# Side-chain changes in a minibinder against a CENP-V/GFA domain-containing protein

The target was a CENP-V/GFA domain-containing protein from Burkholderiaceae.

Target sequence: MSEIQGGCLCGAVRYESADTAITSVVCHCSQCQKQSGSAFSINLVVPAAGFRVIASALATYHDVGDSGLAVLRHFCTRCGSPVYSELDANPGVVAVKAGTLDDPSRVHPQLHMWRDSAQPWVEIADDAVCFPRNAVA

Starting binder sequence: GKMTRKMAFEYLERALELNEEAKKTGDKQLRALVKFYYKMLKANFKAAGVPADEAEKQLAKLKQ

Predicted structure:
């Protein structure tokens, strides 16, 4: 029984996890802005151990995070949807793009990272927990 | 890359330092960060192959 299910726009990439999400994070960094084509990315953080992907059209962009360690950005080659990322800085989790969930309405972003890079026209709730950059300094 | 035992315990040490600062200052953002670390560490220990009883003992330090 899967707690999390989703996939890309065209259906060529599907994923599931039996584990509940650890948390959800809004990332305002410029790399997330470009990769998402949006003001930010919304990431559902799930344990890597239970995360499974079935895909016929998956590719990886090998990026580098602020730590100097790899960020593996997985996307669909058929429709272009960014789907999830793996982080060498924390390989125990994957970051699922919340917009690819079958039911994204259940996402309640709890943390904002890279607040310093947020676009000025983006409204952030007054009580949001925000970090200027990464949560880990 | 893969989560190793060494990496998982390094994250724990950082979380313990943050927890002490959060208790000292009462800072709401530090408390939220410690809760975030607690959740992430559960996944890290599992991915690193740390036995569940050992992981629970270590994580309990963040509840103190």
């Amino acid at each position: 029984m899967s707690e999390i299910q989703g996939g890309c726009l065209c259906g060529a990439v599907r994923y599931e996890s039996a584990d509940t999400a650890i948390t959800s994070v809004v990332c305002h960094c410029s790399q997330c802005q470009k990769q998402s084509g949006s003001a930010f990315s919304i990431n559902l953080v799930v344990p890597a151990a239970g995360f499974r992907v079935i895909a016929s059209a998956l590719a990886t962009y090998h990026d580098v995070g602020d730590s100097g360690l790899a960020v593996l950005r997985h996307f669909c080659t058929r429709c272009g949807s960014p789907v999830y990322s793996e982080l060498d800085a924390n390989p125990g989790v994957v970051a699922v793009k919340a917009g690819t969930l079958d039911d994204p309405s259940r996402v309640h972003p709890q943390l904002h990272m890279w607040r310093d890079s947020a676009q000025p026209w983006v409204e952030i709730a007054d009580d949001a927990v925000c970090f200027p950059r990464n949560a880990v300094a | 890359g893969k989560m190793t035992r060494k990496m998982a315990f390094e994250y724990l040490e950082r979380a313990l330092e943050l927890n002490e600062e959060a208790k000292k200052t009462g800072d709401k953002q530090l408390r939220a960060l410690v809760k975030f670390y607690y959740k992430m560490l559960k996944a890290n220990f599992k991915a690193a192959g740390v036995p569940a009883d050992e992981a629970e003992k270590q994580l309990a330090k963040l509840k103190q």

All structures and binding effects described here were predicted by computation, and none was measured.

## The two helices and the N-terminus

The first round tested Arg14→His + Leu33→His in the binder. Arg14, in helix 1, grazed target Ala137, while Leu33, in helix 2, packed against target Phe131 and Ala135. Relative to the starting design, predicted binding deteriorated. No reliable pose emerged; polar histidine may have suited Leu33's nonpolar neighbours poorly, but the mutations were not separated.

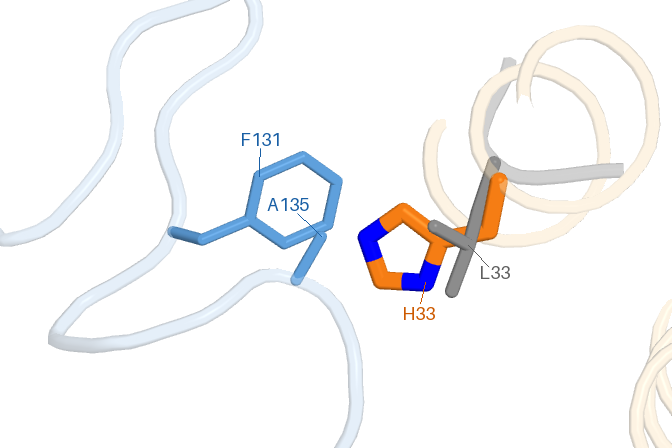
Leu33→His laid onto the earlier pose near target Phe131 and Ala135, with the old side chain gray, the new one orange and target residues blue. Only one of the repeated predictions is pictured each time, with dashes for its possible hydrogen bonds; the text follows the consensus of the predictions, so the two can differ.

Next came Met7→Trp + Ala43→Thr. Met7, in helix 1, rested on target Pro91, and Ala43, in helix 2, brushed target Ile22, Gly92 and Val93. Against the starting design, the pair likely lost on binding. Its placement was also uncertain, so crowding by either larger side chain remained a conjecture.

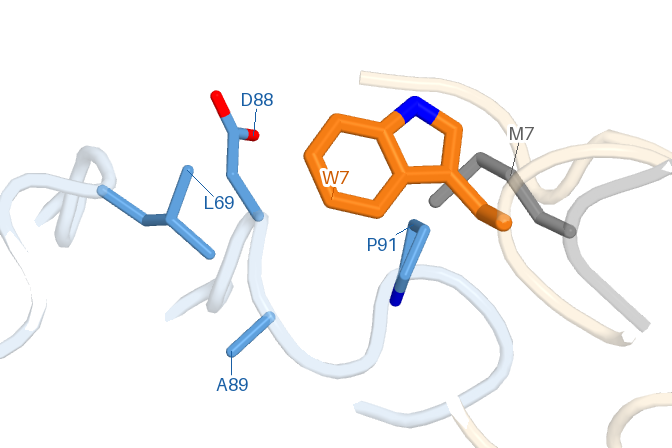
Met7→Trp near target Leu69, Asp88, Ala89 and Pro91.

The third round combined Gly1→Ser + Tyr11→Trp. The backbone of Gly1 hydrogen-bonded to target Asp88, and Tyr11, in helix 1, to the backbone of target Ala89. With these mutations, the binder's predicted hold tightened, and both were carried forward. Ser1 still bonded to Asp88, and Trp11 packed on target Asn90. The broader ring may have covered this loop better, although serine could also have contributed.

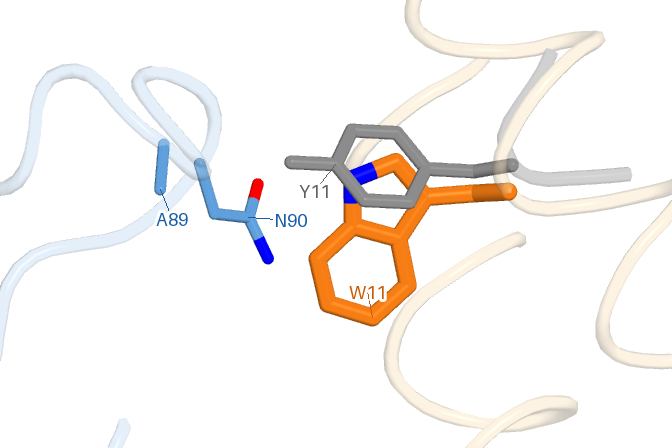
Tyr11→Trp beside target Ala89 and Asn90.

Ala32→Val altered a helix 2 residue lying against target Val129. Relative to the best design so far, predicted binding improved greatly, and valine was kept. It met the same partner, probably filling the nonpolar contact more fully. Binder Phe36 and Ala43 gained target Gln110 and Pro47, respectively, while Phe36 left target Met113 and binder Met40 left target Val45 and Val93.

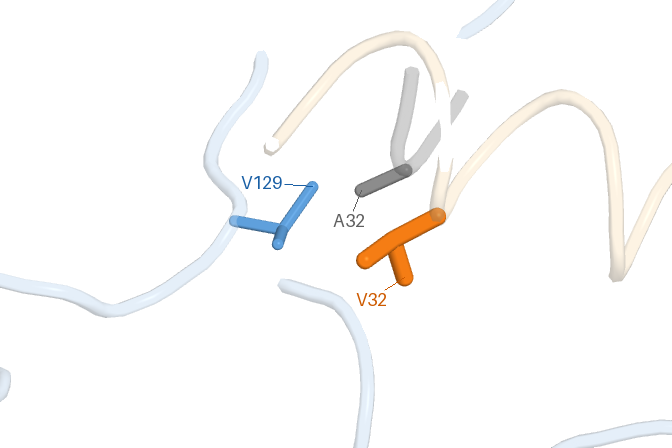
Ala32→Val beside target Val129.

## The middle of helix 2 and the target's Asp88–Gly92 loop

Tyr37→Ser + Lys39→Trp replaced helix 2 residues that packed on target Val136 and Ile22, respectively. Against the best design so far, the pair likely lost heavily on binding. Trp39 still reached Ile22, but Ser37 had no lasting partner. Lost nonpolar surface at position 37 or added bulk at 39 could have been responsible.

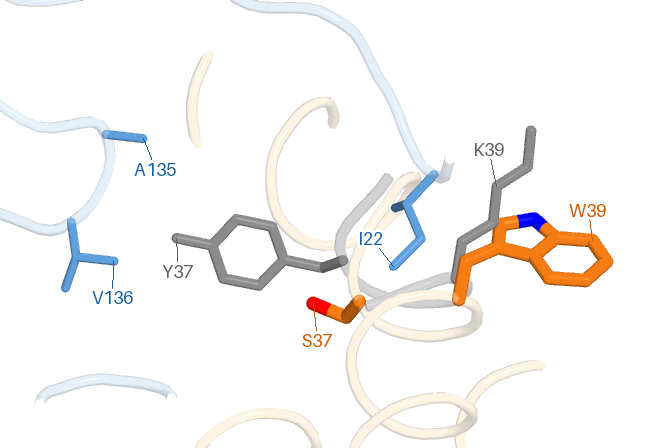
Tyr37→Ser + Lys39→Trp near target Ile22, Ala135 and Val136.

The sixth round tested Ser1→Gly + Trp11→Met. Ser1 bonded to target Asp88; Trp11 by now packed on target Ala89 and Asn90 and bonded to the Ala89 backbone. With this pair, the modelled hold loosened greatly. Gly1 reached Asp88 through its backbone, while Met11 retained only Asn90. Methionine's side chain cannot donate a hydrogen bond, which suggested one cause.

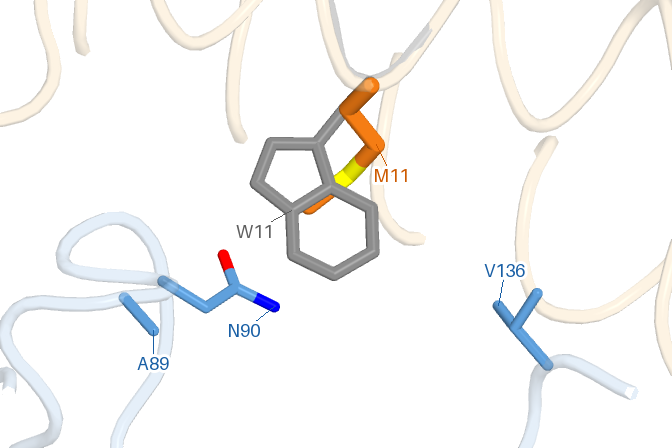
Trp11→Met near target Ala89, Asn90 and Val136.

Val32→Ala + Phe36→Met changed the contact with target Val129 and the ring lying on target Thr23, Gln110 and Leu111. Relative to the best design so far, predicted binding deteriorated. Ala32 scarcely reached Val129, and Met36 lost Gln110. Undoing the earlier gain from valine might alone have explained this.

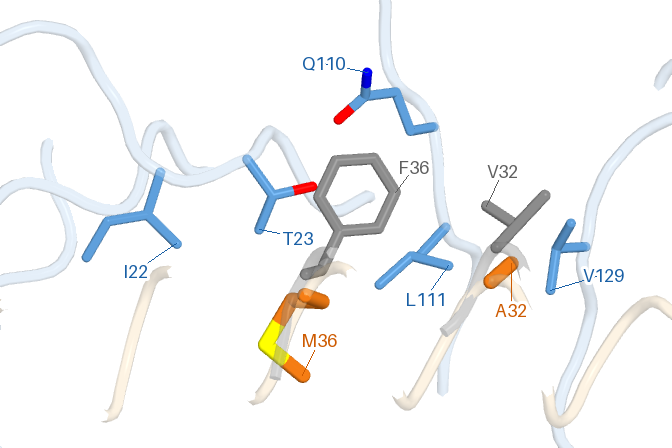
Val32→Ala + Phe36→Met near target Thr23, Gln110, Leu111 and Val129.

Met3→Ala shortened an N-terminal loop residue that covered target Asn90, Pro91 and Gly92. Against the best design so far, it likely lost by a wide margin on binding. Alanine made no steady contact, and despite new contacts elsewhere, binder Ser1 and Met7 lost target Asp88 and Pro91. Methionine's long, flexible chain apparently anchored this end of the binder.

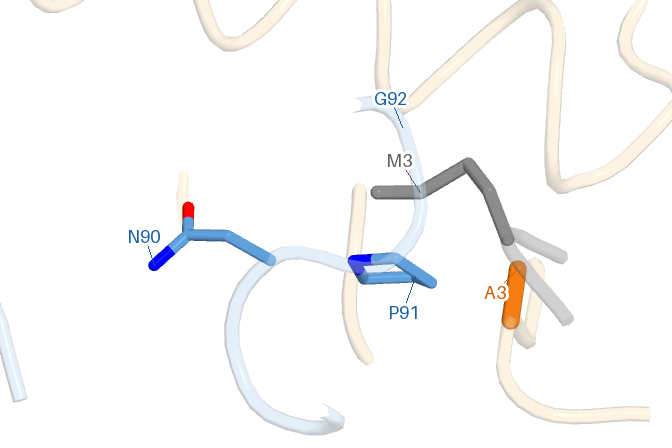
Met3→Ala beside target Asn90, Pro91 and Gly92.

Tyr37→Lys + Lys39→Tyr exchanged the residues facing target Val136 and Ile22. With the swap, the predicted hold loosened. Tyr39 kept Ile22, whereas Lys37 found no stable partner. As in round five, a polar residue at 37 accompanied a ring at 39, leaving their effects entangled.

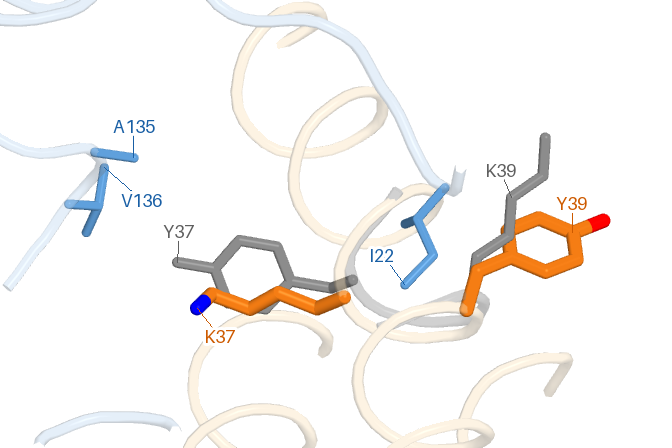
Tyr37→Lys + Lys39→Tyr near target Ile22, Ala135 and Val136.

## Contacts around target Phe131, Leu111 and Asn90

The tenth round introduced Lys2→Arg + Leu33→Phe. Lys2, in the N-terminal loop, skimmed target Pro91, and Leu33 sat on target Phe131 and Ala135. Relative to the best design so far, predicted binding deteriorated sharply. Arg2 remained peripheral, while Phe33 kept leucine's partners and added target Leu111. The contacts did not explain the loss.

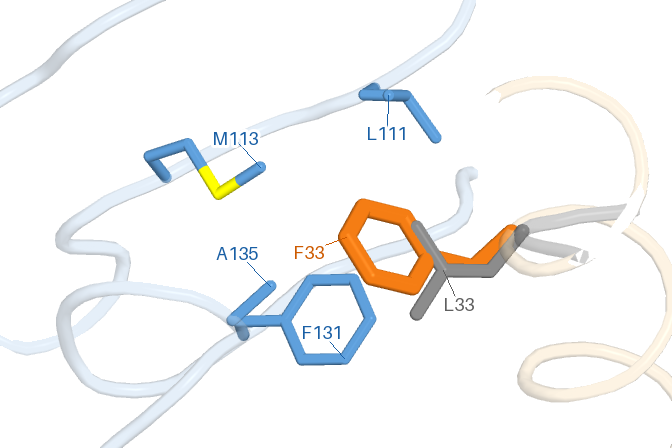
Leu33→Phe among target Leu111, Met113, Phe131 and Ala135.

Met3→Phe + Leu33→Phe put rings in place of the residues on target Asn90–Gly92 and on target Phe131 and Ala135. Against the best design so far, the pair likely lost substantially on binding. No dependable pose was found. Rigid rings may have fitted these surfaces poorly, though neither mutation was tested alone.

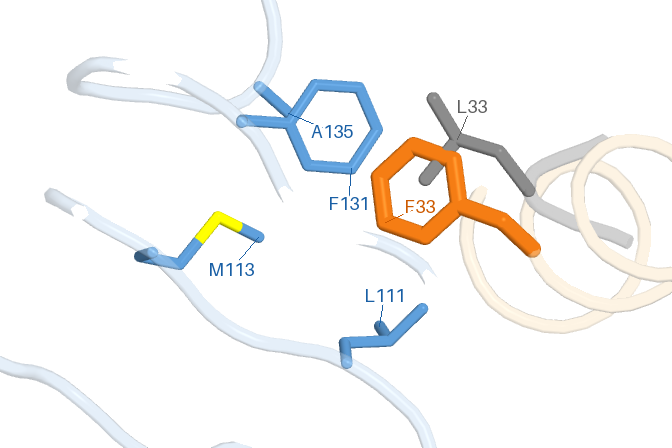
Leu33→Phe near target Leu111, Met113, Phe131 and Ala135.

Asn44→Gln lengthened a helix 2 residue that lightly touched target Asn90, Gly92 and Val93. With it, the computed hold loosened markedly. Gln44 hydrogen-bonded to Asn90, but binder Trp11 lost its bond to target Ala89, and binder Met3 lost Gly92. The longer amide may have disturbed the fit along this loop.

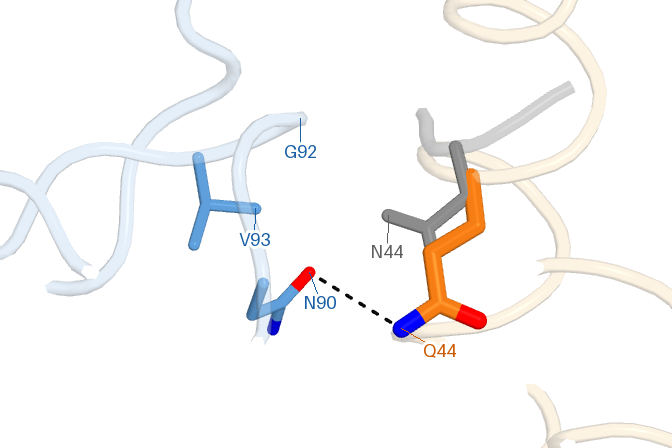
Asn44→Gln beside target Asn90, Gly92 and Val93.

Lys2→Ser + Phe36→Trp altered the glancing contact with target Pro91 and the packing on target Thr23, Gln110 and Leu111. Relative to the best design so far, predicted binding deteriorated greatly. Ser2 stayed marginal, while Trp36 traded Gln110 for target Met113 and Ala135. The larger ring may have shifted helix 2, although serine's share was unknown.

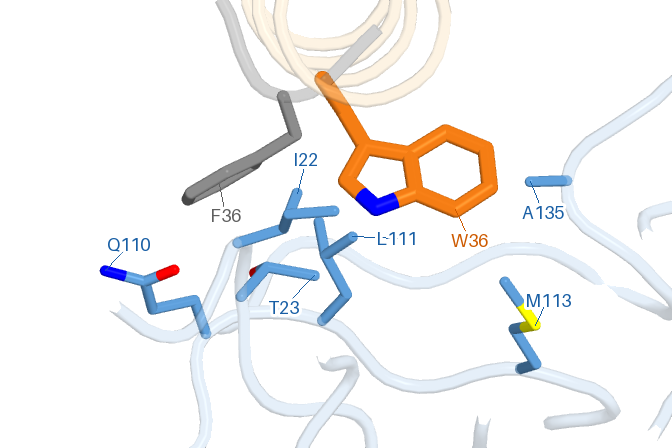
Phe36→Trp among target Thr23, Gln110, Leu111, Met113 and Ala135.

Round fourteen made Trp11→Met alone, removing the ring that lay on target Ala89 and Asn90 and bonded to the Ala89 backbone. Against the best design so far, it likely lost heavily on binding. Met11 again kept only Asn90, and a new bond from binder Asn44 to Asn90 did not compensate. This mutation was thus sufficient for a loss like that of round six, probably because it removed both ring and donor.

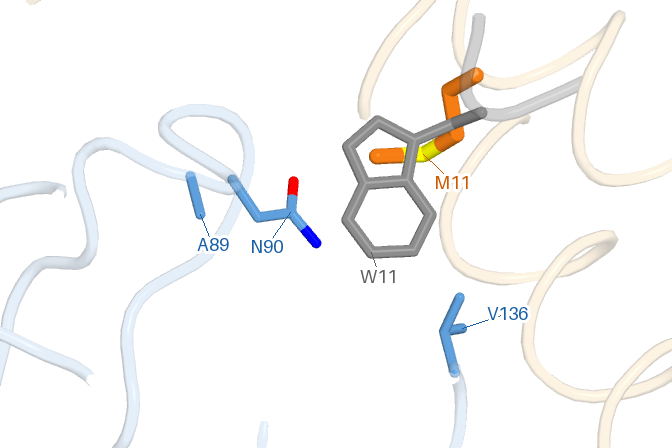
Trp11→Met near target Ala89, Asn90 and Val136.

## The interface margins and the face of helix 2

Ala15→Gly + Tyr37→Met paired a helix 1 position lacking steady target contact with the residue on target Val136. With these mutations, the predicted hold tightened, and both were retained. Gly15 remained out of contact and Met37 only grazed Val136, but binder Arg14 gained a hydrogen bond to the backbone of target Ala137. Either smaller residue might have let the target's tail settle closer; close packing on Val136 appeared dispensable.

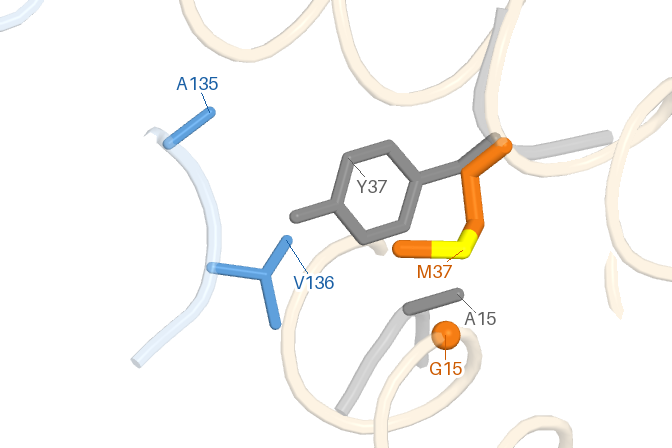
Ala15→Gly + Tyr37→Met, with target Ala135 and Val136.

Lys46→Arg + Ala47→Leu enlarged two residues late in helix 2. Lys46 just reached target Asp19, and Ala47 brushed target Ala49 and Gly92. Relative to the best design so far, predicted binding deteriorated steeply. Arg46 formed a salt bridge with Asp19, and Leu47 packed on Ala49 and Gly92, yet binder Ser1 and Arg14 lost their hydrogen bonds. Extra bulk may have levered the binder out of position.

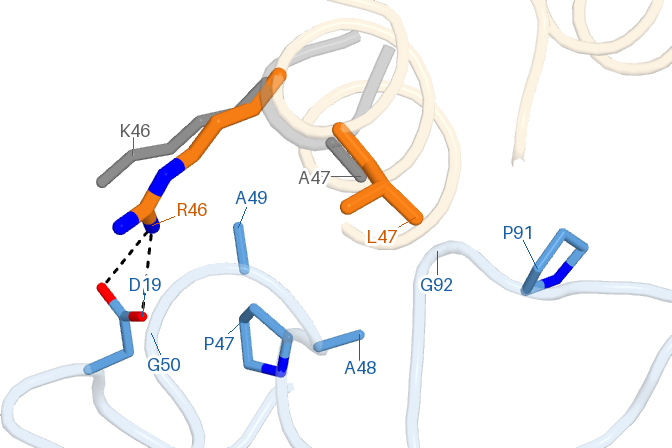
Lys46→Arg + Ala47→Leu near target Asp19, Ala49 and Gly92.

Ala52→Lys changed a helix 3 residue with no persistent target contact. Against the best design so far, it likely tied on binding and was not adopted. Lysine also stayed clear of the target, presumably explaining the lack of effect.

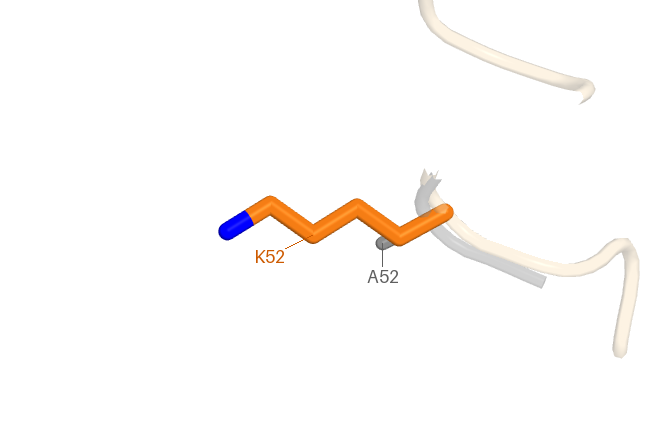
Ala52→Lys, with no target residue close enough to be drawn.

Met40→Asn replaced a helix 2 residue in slight contact with target Ile22, Asn90 and Val93. With it, the modelled hold loosened considerably. Asn40 hydrogen-bonded to Asn90, but binder Met3 lost that residue, and binder Trp11 and Arg14 lost their bonds to the target backbone. As at position 44, an amide engaging Asn90 seemed to disrupt more valuable contacts.

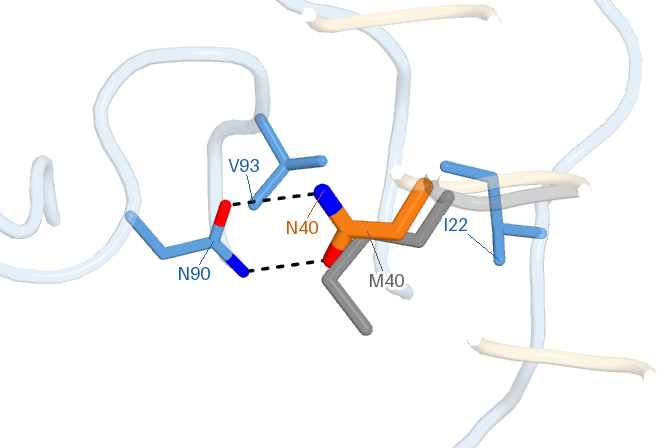
Met40→Asn among target Ile22, Asn90 and Val93.

Lys2→Phe + Val32→Ile changed the residues skimming target Pro91 and packing on target Val129. Relative to the best design so far, predicted binding deteriorated greatly. Both kept their partners, but binder Gln29 and Arg14 lost hydrogen bonds to the backbones of target Cys130 and Ala137. Isoleucine may have been too large, although an effect of Phe2 could not be excluded.

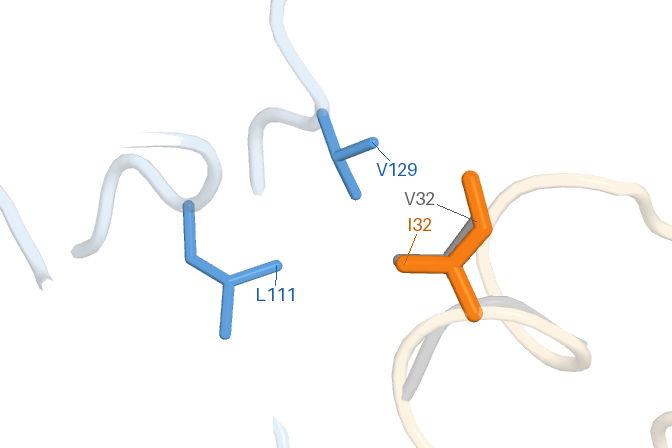
Val32→Ile beside target Leu111 and Val129.

## The whole interface

The best design overall came from round fifteen and carried Gly1→Ser + Tyr11→Trp + Ala15→Gly + Ala32→Val + Tyr37→Met. It was predicted to bind far better than the starting design, with a confidently modelled interface.

Final binder sequence: SKMTRKMAFEWLERGLELNEEAKKTGDKQLRVLVKFMYKMLKANFKAAGVPADEAEKQLAKLKQ

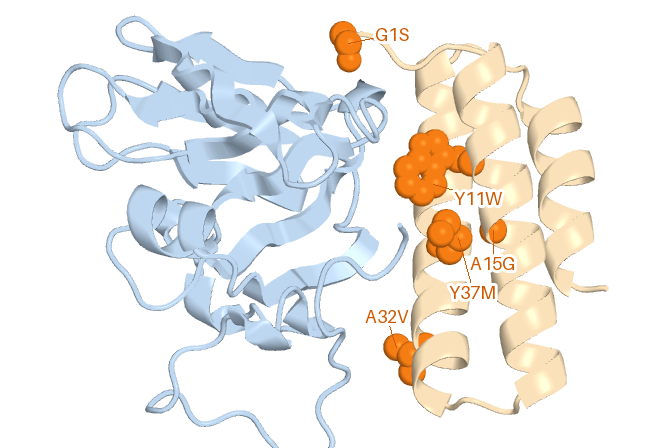
The final complex, with the target pale blue, the binder pale orange and side chains that differ from the start as orange spheres.

Along the target's Asp88–Gly92 loop, the predictions favored a long, flexible, nonpolar side chain at binder position 3 and an aromatic hydrogen-bond donor at 11, supported by Ser1 and Met7. On helix 2, they favored valine at 32 against target Val129, leucine at 33 against target Phe131 and Ala135, and phenylalanine at 36 against target Thr23, Gln110 and Leu111. Binder Lys39 and Ala43 covered target Ile22 and Pro47, while binder Arg14 and Gln29 bonded to the target backbone. The evidence was clearest at positions 3, 11 and 32, where single mutations were tested.

The predictions disfavored shortening Met3, replacing Trp11 with methionine, and introducing Asn40 or Gln44 beside target Asn90. Paired mutations also cautioned against larger residues at 33, 36, 39, 46 and 47, or beyond valine at 32. New contacts, even a salt bridge, repeatedly accompanied weaker predicted binding when established ones were lost.